The target was NADH-quinone oxidoreductase subunit E from Eubacteriales.

Target sequence: MQINENEVLNERTREILDYYRGLPERSSQEAIVEMLRELQGVHGCISPYVLEQAAEAAGVRDSMVQAICKRYPSLKTTPYSHEIILCTGRNCAAKGSLTVMDELRKRLGVGKNGISEDGTVCLRTRNCLKNCRRAPNVMVDGRMYSGLDAEAILRELKHR

Starting minibinder sequence: SREAREALARGASVHEIGQHLWNVNAQPEEEITDDDIELFEELKRWFKENPEPSPEYEFWMDDIEEEEEFWRDLREALRTGRGPRHR

Here is the predicted structure of the unmutated complex.
């Protein structure tokens, strides 16, 4: 949401950042990982804002904190728990992927940022998932599926 | 730094060499010297010459790739006597 939680979290966030900024080894991977875990405990994920603040506190470039987040899967850079990547390239669209996309958007309440109404799912699209012979293709949490309609995709999410 | 070059000469592990790569990258831009630019190139060369099938090696190669533009731009800026104002 948009406000007041930021102000409260900024106080706790500032305390965390100040502590790690004061460490002699603040730029070490270990210190950065520990700081990010504490920040994630406060914010739920390492948002772009949190990432920038962590980089400043550690005295490193944003790209280095991003690399840490890629290395440690327990550090989430997004608030959602599930990701759907739907192929909307020409071949998949011809076989109905746009209809699947529209239904998923409606059923999940996906906003302009690609996030579902309840915040747990991110819906993204790509032009090609490199499996066009079995279109339409979708990835759910990194696993490839073919030929699923929206109902089947939603059923797959419930098993996660 | 001297420690990094000693580790390179000794044939240290991907983990140890990776820590030196991290440390050279972790410096504030205004503290980076010509010697640090040379060290980054030496570390990059070592990784390219010593491939191994491990997640840690892939992490360091990804890190090198992500930071290559920064180091290239910095080298250019130092050669021309202009600081990297947009970095």

All structures were computed models of the binder with its target, and all binding outcomes were predicted rather than measured.

## Trial 1: N25T

In our computational screen, N25T was predicted to weaken binding greatly. In the parent, Asn25 on binder helix 2 hydrogen-bonded to target Arg61 through both backbone and side chain, and lay against target Met64. The threonine variant could not be placed reliably on the target, possibly because a short, β-branched side chain cannot reproduce the reach of the amide. The starting design remained the parent.

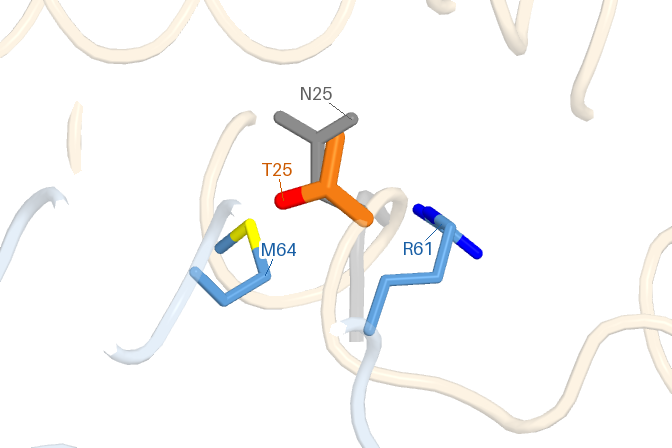
N25T is shown with target Arg61 and Met64, with the old side chain in gray, the new one in orange and target residues in blue. These views use one predicted model apiece and draw its polar contacts as dashes; the text counts only contacts that most of the models share.

## Trial 2: W60Y

The W60Y variant was expected to bind far less avidly than the parent. Trp60, on binder helix 4, only grazed target Gln29 and Arg71, yet with tyrosine there the model gave no dependable complex. Such light contacts did not explain the size of the loss, and the variant was set aside.

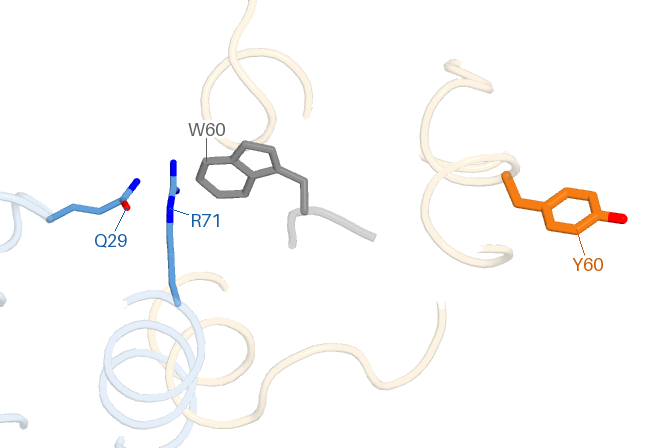
W60Y is overlaid on the parent's pose beside target Gln29 and Arg71.

## Trial 3: N25I

When N25I was introduced, the computed verdict was severe impairment of binding. Isoleucine has no polar group to replace the hydrogen bond from the binder's Asn25 side chain to target Arg61, and no well-defined binding mode emerged. Because isoleucine and threonine are both β-branched, either the lost amide or the branching could have been responsible. Asn25 was retained.

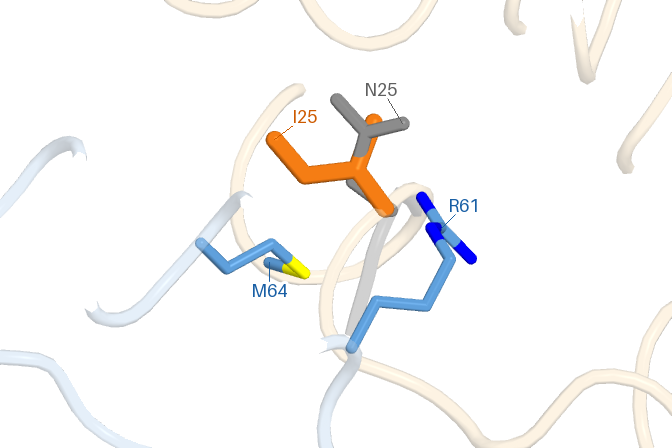
N25I is overlaid on the parent's pose beside target Arg61 and Met64.

## Trial 4: W22F

The screen predicted that W22F would weaken binding sharply. Trp22, on binder helix 2, hydrogen-bonded to the backbone of target Ser27 and rested against target Gln29, Met64 and Ile68. The variant's position on the target was uncertain. Phenylalanine is smaller and lacks the indole NH donor, which suggested that an aromatic ring alone was insufficient. The mutation was dropped.

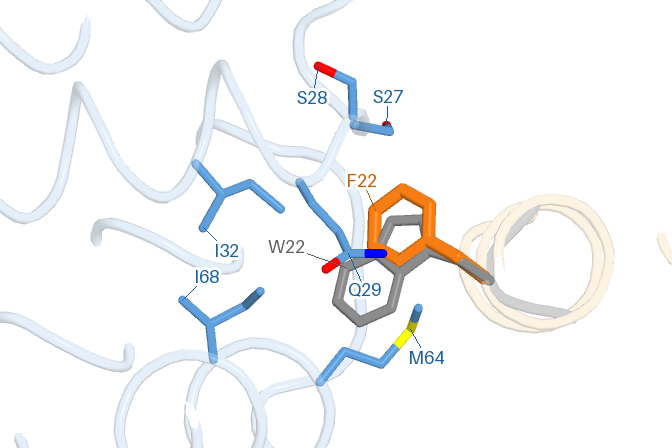
W22F is overlaid on the parent's pose among target Ser27, Ser28, Gln29, Ile32, Met64 and Ile68.

## Trial 5: E66K

The E66K variant was predicted to bind more avidly than the parent. Glu66, on binder helix 4, had formed a salt bridge with target Lys70, and the mutation put a like charge near that lysine instead. However, binder Asp62, one helical turn away, gained a salt bridge with target Lys70. This new pairing may have suited the helix well enough to outweigh the repulsion. E66K was carried forward.

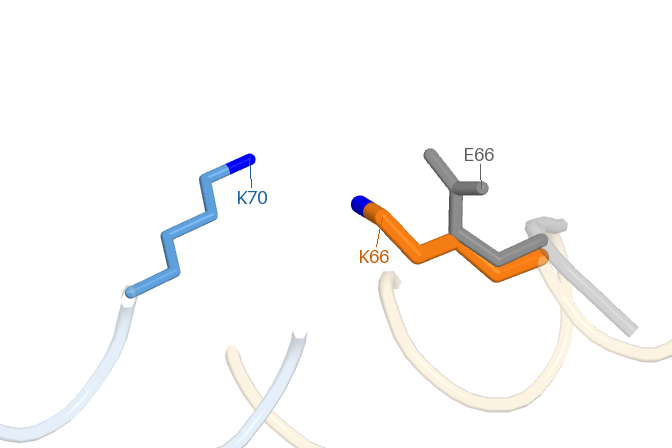
E66K is shown with target Lys70.

## Trial 6: E67H

With E67H, the modeled result was a large impairment of binding. Glu67, on binder helix 4, formed a salt bridge with target Arg61 and a hydrogen bond with target Ser63. The histidine variant had no reliable bound arrangement. Histidine is mostly uncharged at neutral pH and probably could not stand in for a carboxylate beside arginine. The E66K design remained the parent.

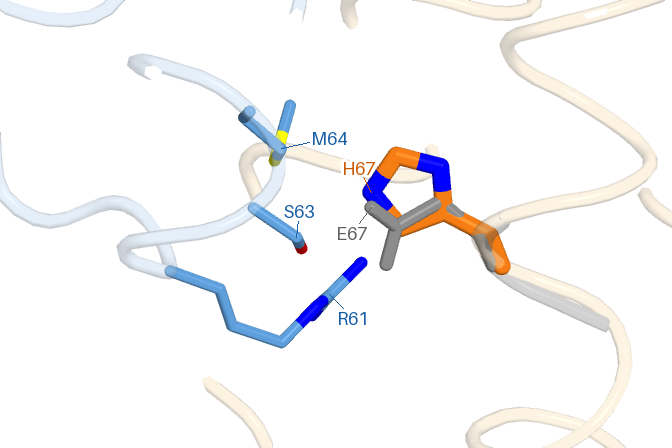
E67H is overlaid on the parent's pose beside target Arg61, Ser63 and Met64.

## Trial 7: F70M

In the screen, F70M was predicted to weaken binding substantially. Phe70, on binder helix 4, lay against target Arg61, whereas methionine left the complex poorly defined. A flat aromatic ring offers arginine a broad, rigid surface that a flexible thioether chain may have been unable to supply. Phe70 was kept.

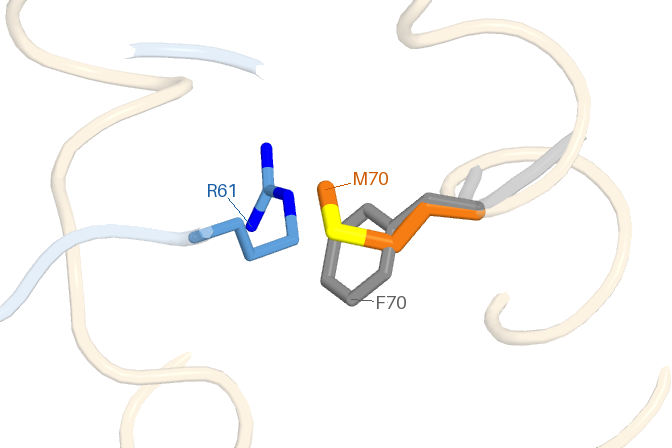
F70M is overlaid on the parent's pose beside target Arg61.

## Trial 8: E67M

The E67M variant was expected to bind much less avidly than the parent. Methionine roughly matches the length of binder Glu67, but can neither form its salt bridge with target Arg61 nor accept a strong hydrogen bond from target Ser63. No trustworthy placement was obtained, suggesting that the position needed the carboxylate as well as the reach. The parent was unchanged.

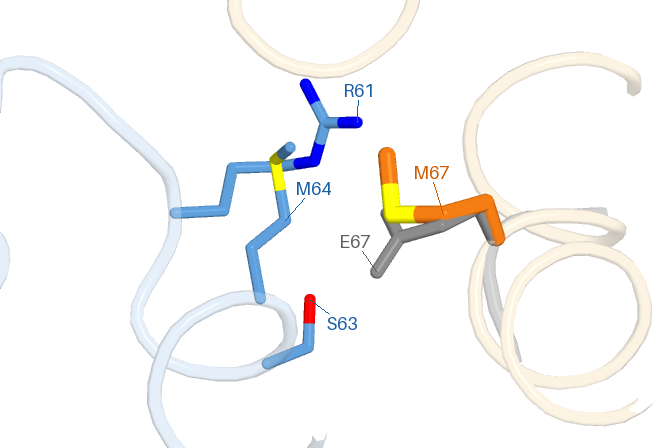
E67M is overlaid on the parent's pose beside target Arg61, Ser63 and Met64.

## Trial 9: S1M

When S1M was introduced, the computed verdict was impaired binding. Ser1, in the loop at the binder's N terminus, had no persistent contact with the target, yet the methionine variant could not be positioned with certainty. The contacts offered no explanation, and the mutation was not kept.

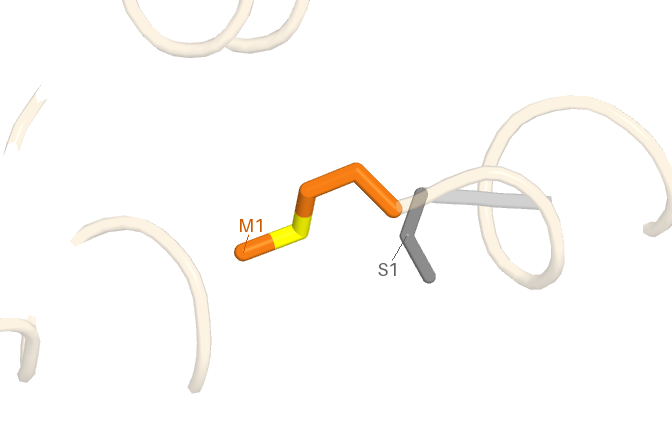
S1M is shown with no target residue close enough to be drawn.

## Trial 10: W60Y

Screened on the parent carrying E66K, W60Y was predicted to strengthen binding greatly. Where binder Trp60 had only brushed target Gln29 and Arg71, Tyr60 hydrogen-bonded to Gln29, a pairing that suits a hydroxyl and an amide. Helix 4 also gained packing, with binder Phe59 against target Ile68, binder Asp62 against target Lys70, and binder Lys66 against target Ser63.

The same mutation had fared very poorly in trial 2, and the two parents differed only by E66K. Its benefit therefore depended on that background, perhaps because the helix sat differently on the target. The double mutant became the parent.

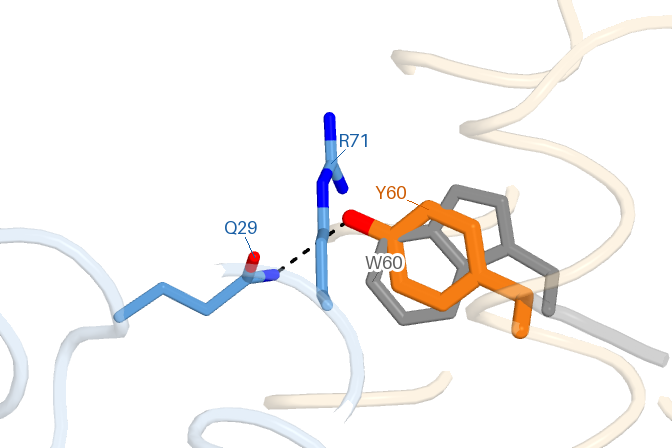
W60Y is shown with target Gln29 and Arg71.

## Trial 11: A26L

The A26L variant was predicted to bind far less avidly than the parent. Ala26, on binder helix 2, made glancing contact with target Ser27, Gly59, Val60 and Met64, and leucine yielded no dependable complex. The alanine probably faced a confined space with too little room for a bulkier side chain. It was retained.

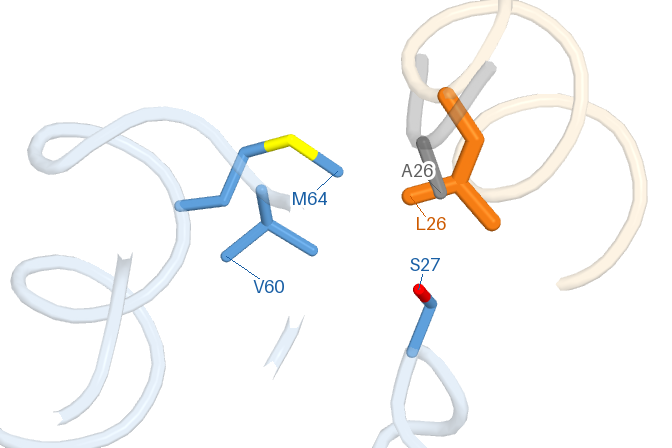
A26L is shown with target Ser27, Val60 and Met64.

## Trial 12: D63L

With D63L, the modeled result was improved binding. Asp63, on binder helix 4, had scarcely reached target Met64 and Ala67, whereas Leu63 packed against Met64. Binder Trp22 also gained contact with target Ile32. Leucine probably suited this nonpolar patch better than a carboxylate, which is costly to remove from water without a partner. D63L joined E66K and W60Y in the parent.

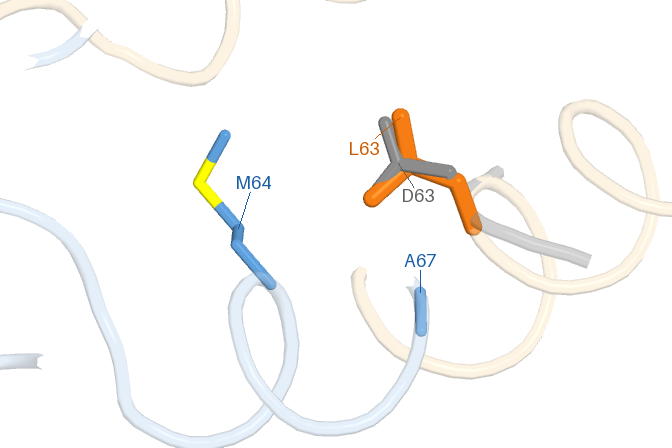
D63L is shown with target Met64 and Ala67.

## Trial 13: E56D

In the screen, E56D was predicted to leave binding essentially unchanged. Glu56, on binder helix 4, had formed a salt bridge with target Arg71 in the starting design but made only marginal contact with it in this parent. The shorter Asp56 restored the bridge without evident benefit, suggesting that this ion pair contributed little. The mutation was not adopted.

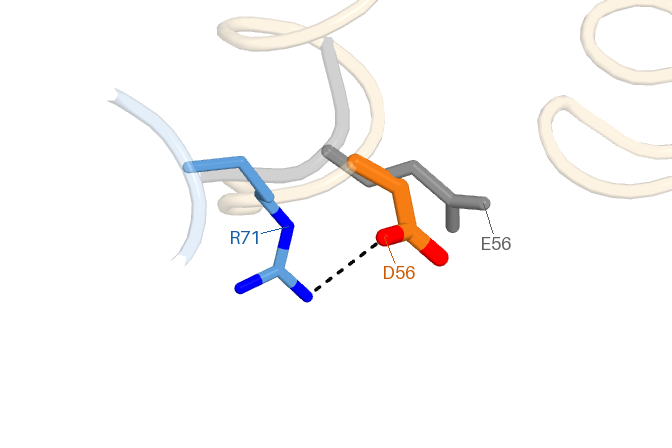
E56D is shown with target Arg71.

## Trial 14: W22H

The W22H variant was expected to bind much less avidly than the parent. Binder Trp22 now lay against target Gln29, Ile32, Met64 and Ile68 while keeping its hydrogen bond to the target's Ser27 backbone. With histidine, the binding mode was unresolved. Although imidazole can donate a hydrogen bond, this smaller, more polar ring probably could not span the same surface. Trp22 was kept.

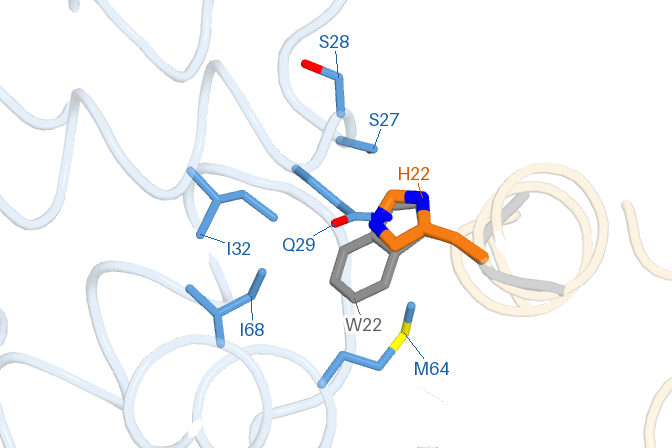
W22H is overlaid on the parent's pose among target Ser27, Ser28, Gln29, Ile32, Met64 and Ile68.

## Trial 15: W22S

When W22S was introduced, the computed verdict was severe impairment of binding. Serine removed the ring that linked the target's Ser27 backbone to its nonpolar patch, and the variant could not be placed reliably. Together with W22F and W22H, this suggested that the site favored the indole's combination of size and hydrogen bonding. The parent was unchanged.

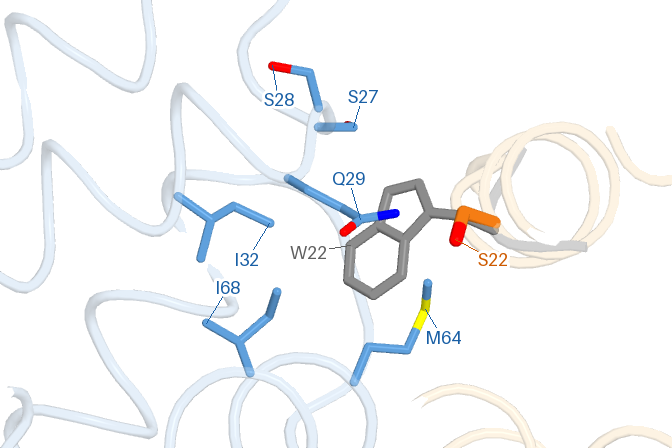
W22S is overlaid on the parent's pose among target Ser27, Ser28, Gln29, Ile32, Met64 and Ile68.

## Trial 16: Q19H

The screen predicted that Q19H would weaken binding. Gln19, on binder helix 2, only skimmed target Gln29, and His19 did the same. The contacts did not account for the decline, and the mutation was dropped.

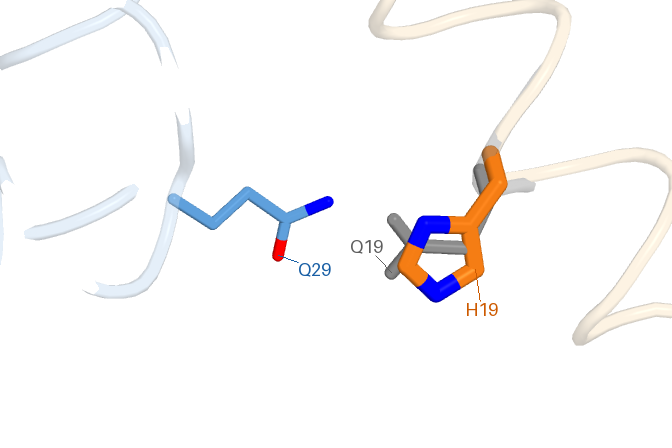
Q19H is shown with target Gln29.

## Trial 17: E67F

The E67F variant was predicted to bind far less avidly than the parent. Binder Phe67 rested against target Ser63 and Met64 but lacked the glutamate's salt bridge with target Arg61 and hydrogen bond with Ser63. Packing was also lost between binder Phe59 and target Ile68, binder Leu63 and target Met64, and binder Lys66 and target Gln66. A hydrogen bond gained between binder Asn25 and target Arg61 evidently did not compensate. As with histidine and methionine, the result pointed to the carboxylate as an anchor for helix 4, and Glu67 was retained.

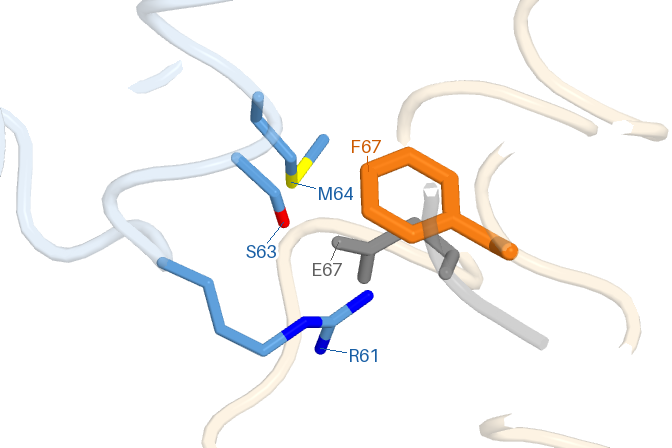
E67F is shown with target Arg61, Ser63 and Met64.

## Final design and target preferences

The best design came from trial 12 and carried W60Y, D63L and E66K. It was predicted to bind far better than the starting design, and its interface was modeled with confidence.

Final sequence: SREAREALARGASVHEIGQHLWNVNAQPEEEITDDDIELFEELKRWFKENPEPSPEYEFYMDLIEKEEEFWRDLREALRTGRGPRHR

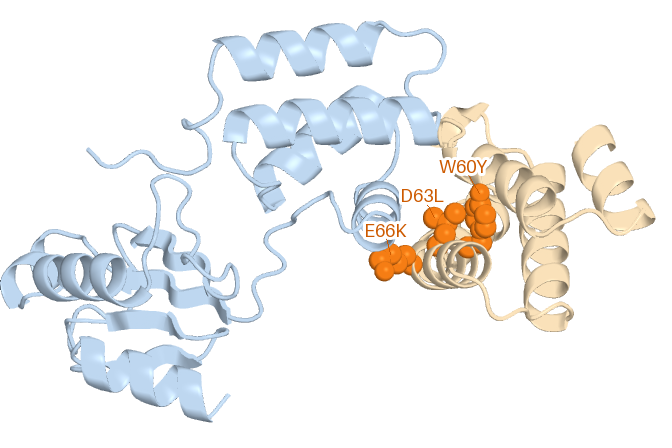
The final complex is shown with the target in pale blue, the binder in pale orange and the side chains changed by W60Y, D63L and E66K as orange spheres.

The predictions favored a binder that covered the target's nonpolar patch of Ile32, Met64, Ala67 and Ile68 with large hydrophobic side chains: Trp22, Phe59 and Leu63. Trp22 also hydrogen-bonded to the target's Ser27 backbone and tolerated none of the replacements tried, while the role of Phe59 was inferred from contacts alone. Around target Arg61, the preferred binder residues were an amide at position 25, a carboxylate at 67 and an aromatic ring at 70. Tyrosine at binder position 60 added a hydrogen bond to target Gln29, but was favored only alongside binder Lys66, with binder Asp62 pairing with target Lys70.

The predictions disfavored smaller side chains at binder position 22, β-branched residues at 25, added bulk at 26, aspartate at 63, uncharged residues at 67 and methionine at 70. Salt bridges were not equally valuable in the models: the one to target Arg61 appeared central, the one to target Lys70 could change partners, and the one to target Arg71 added little.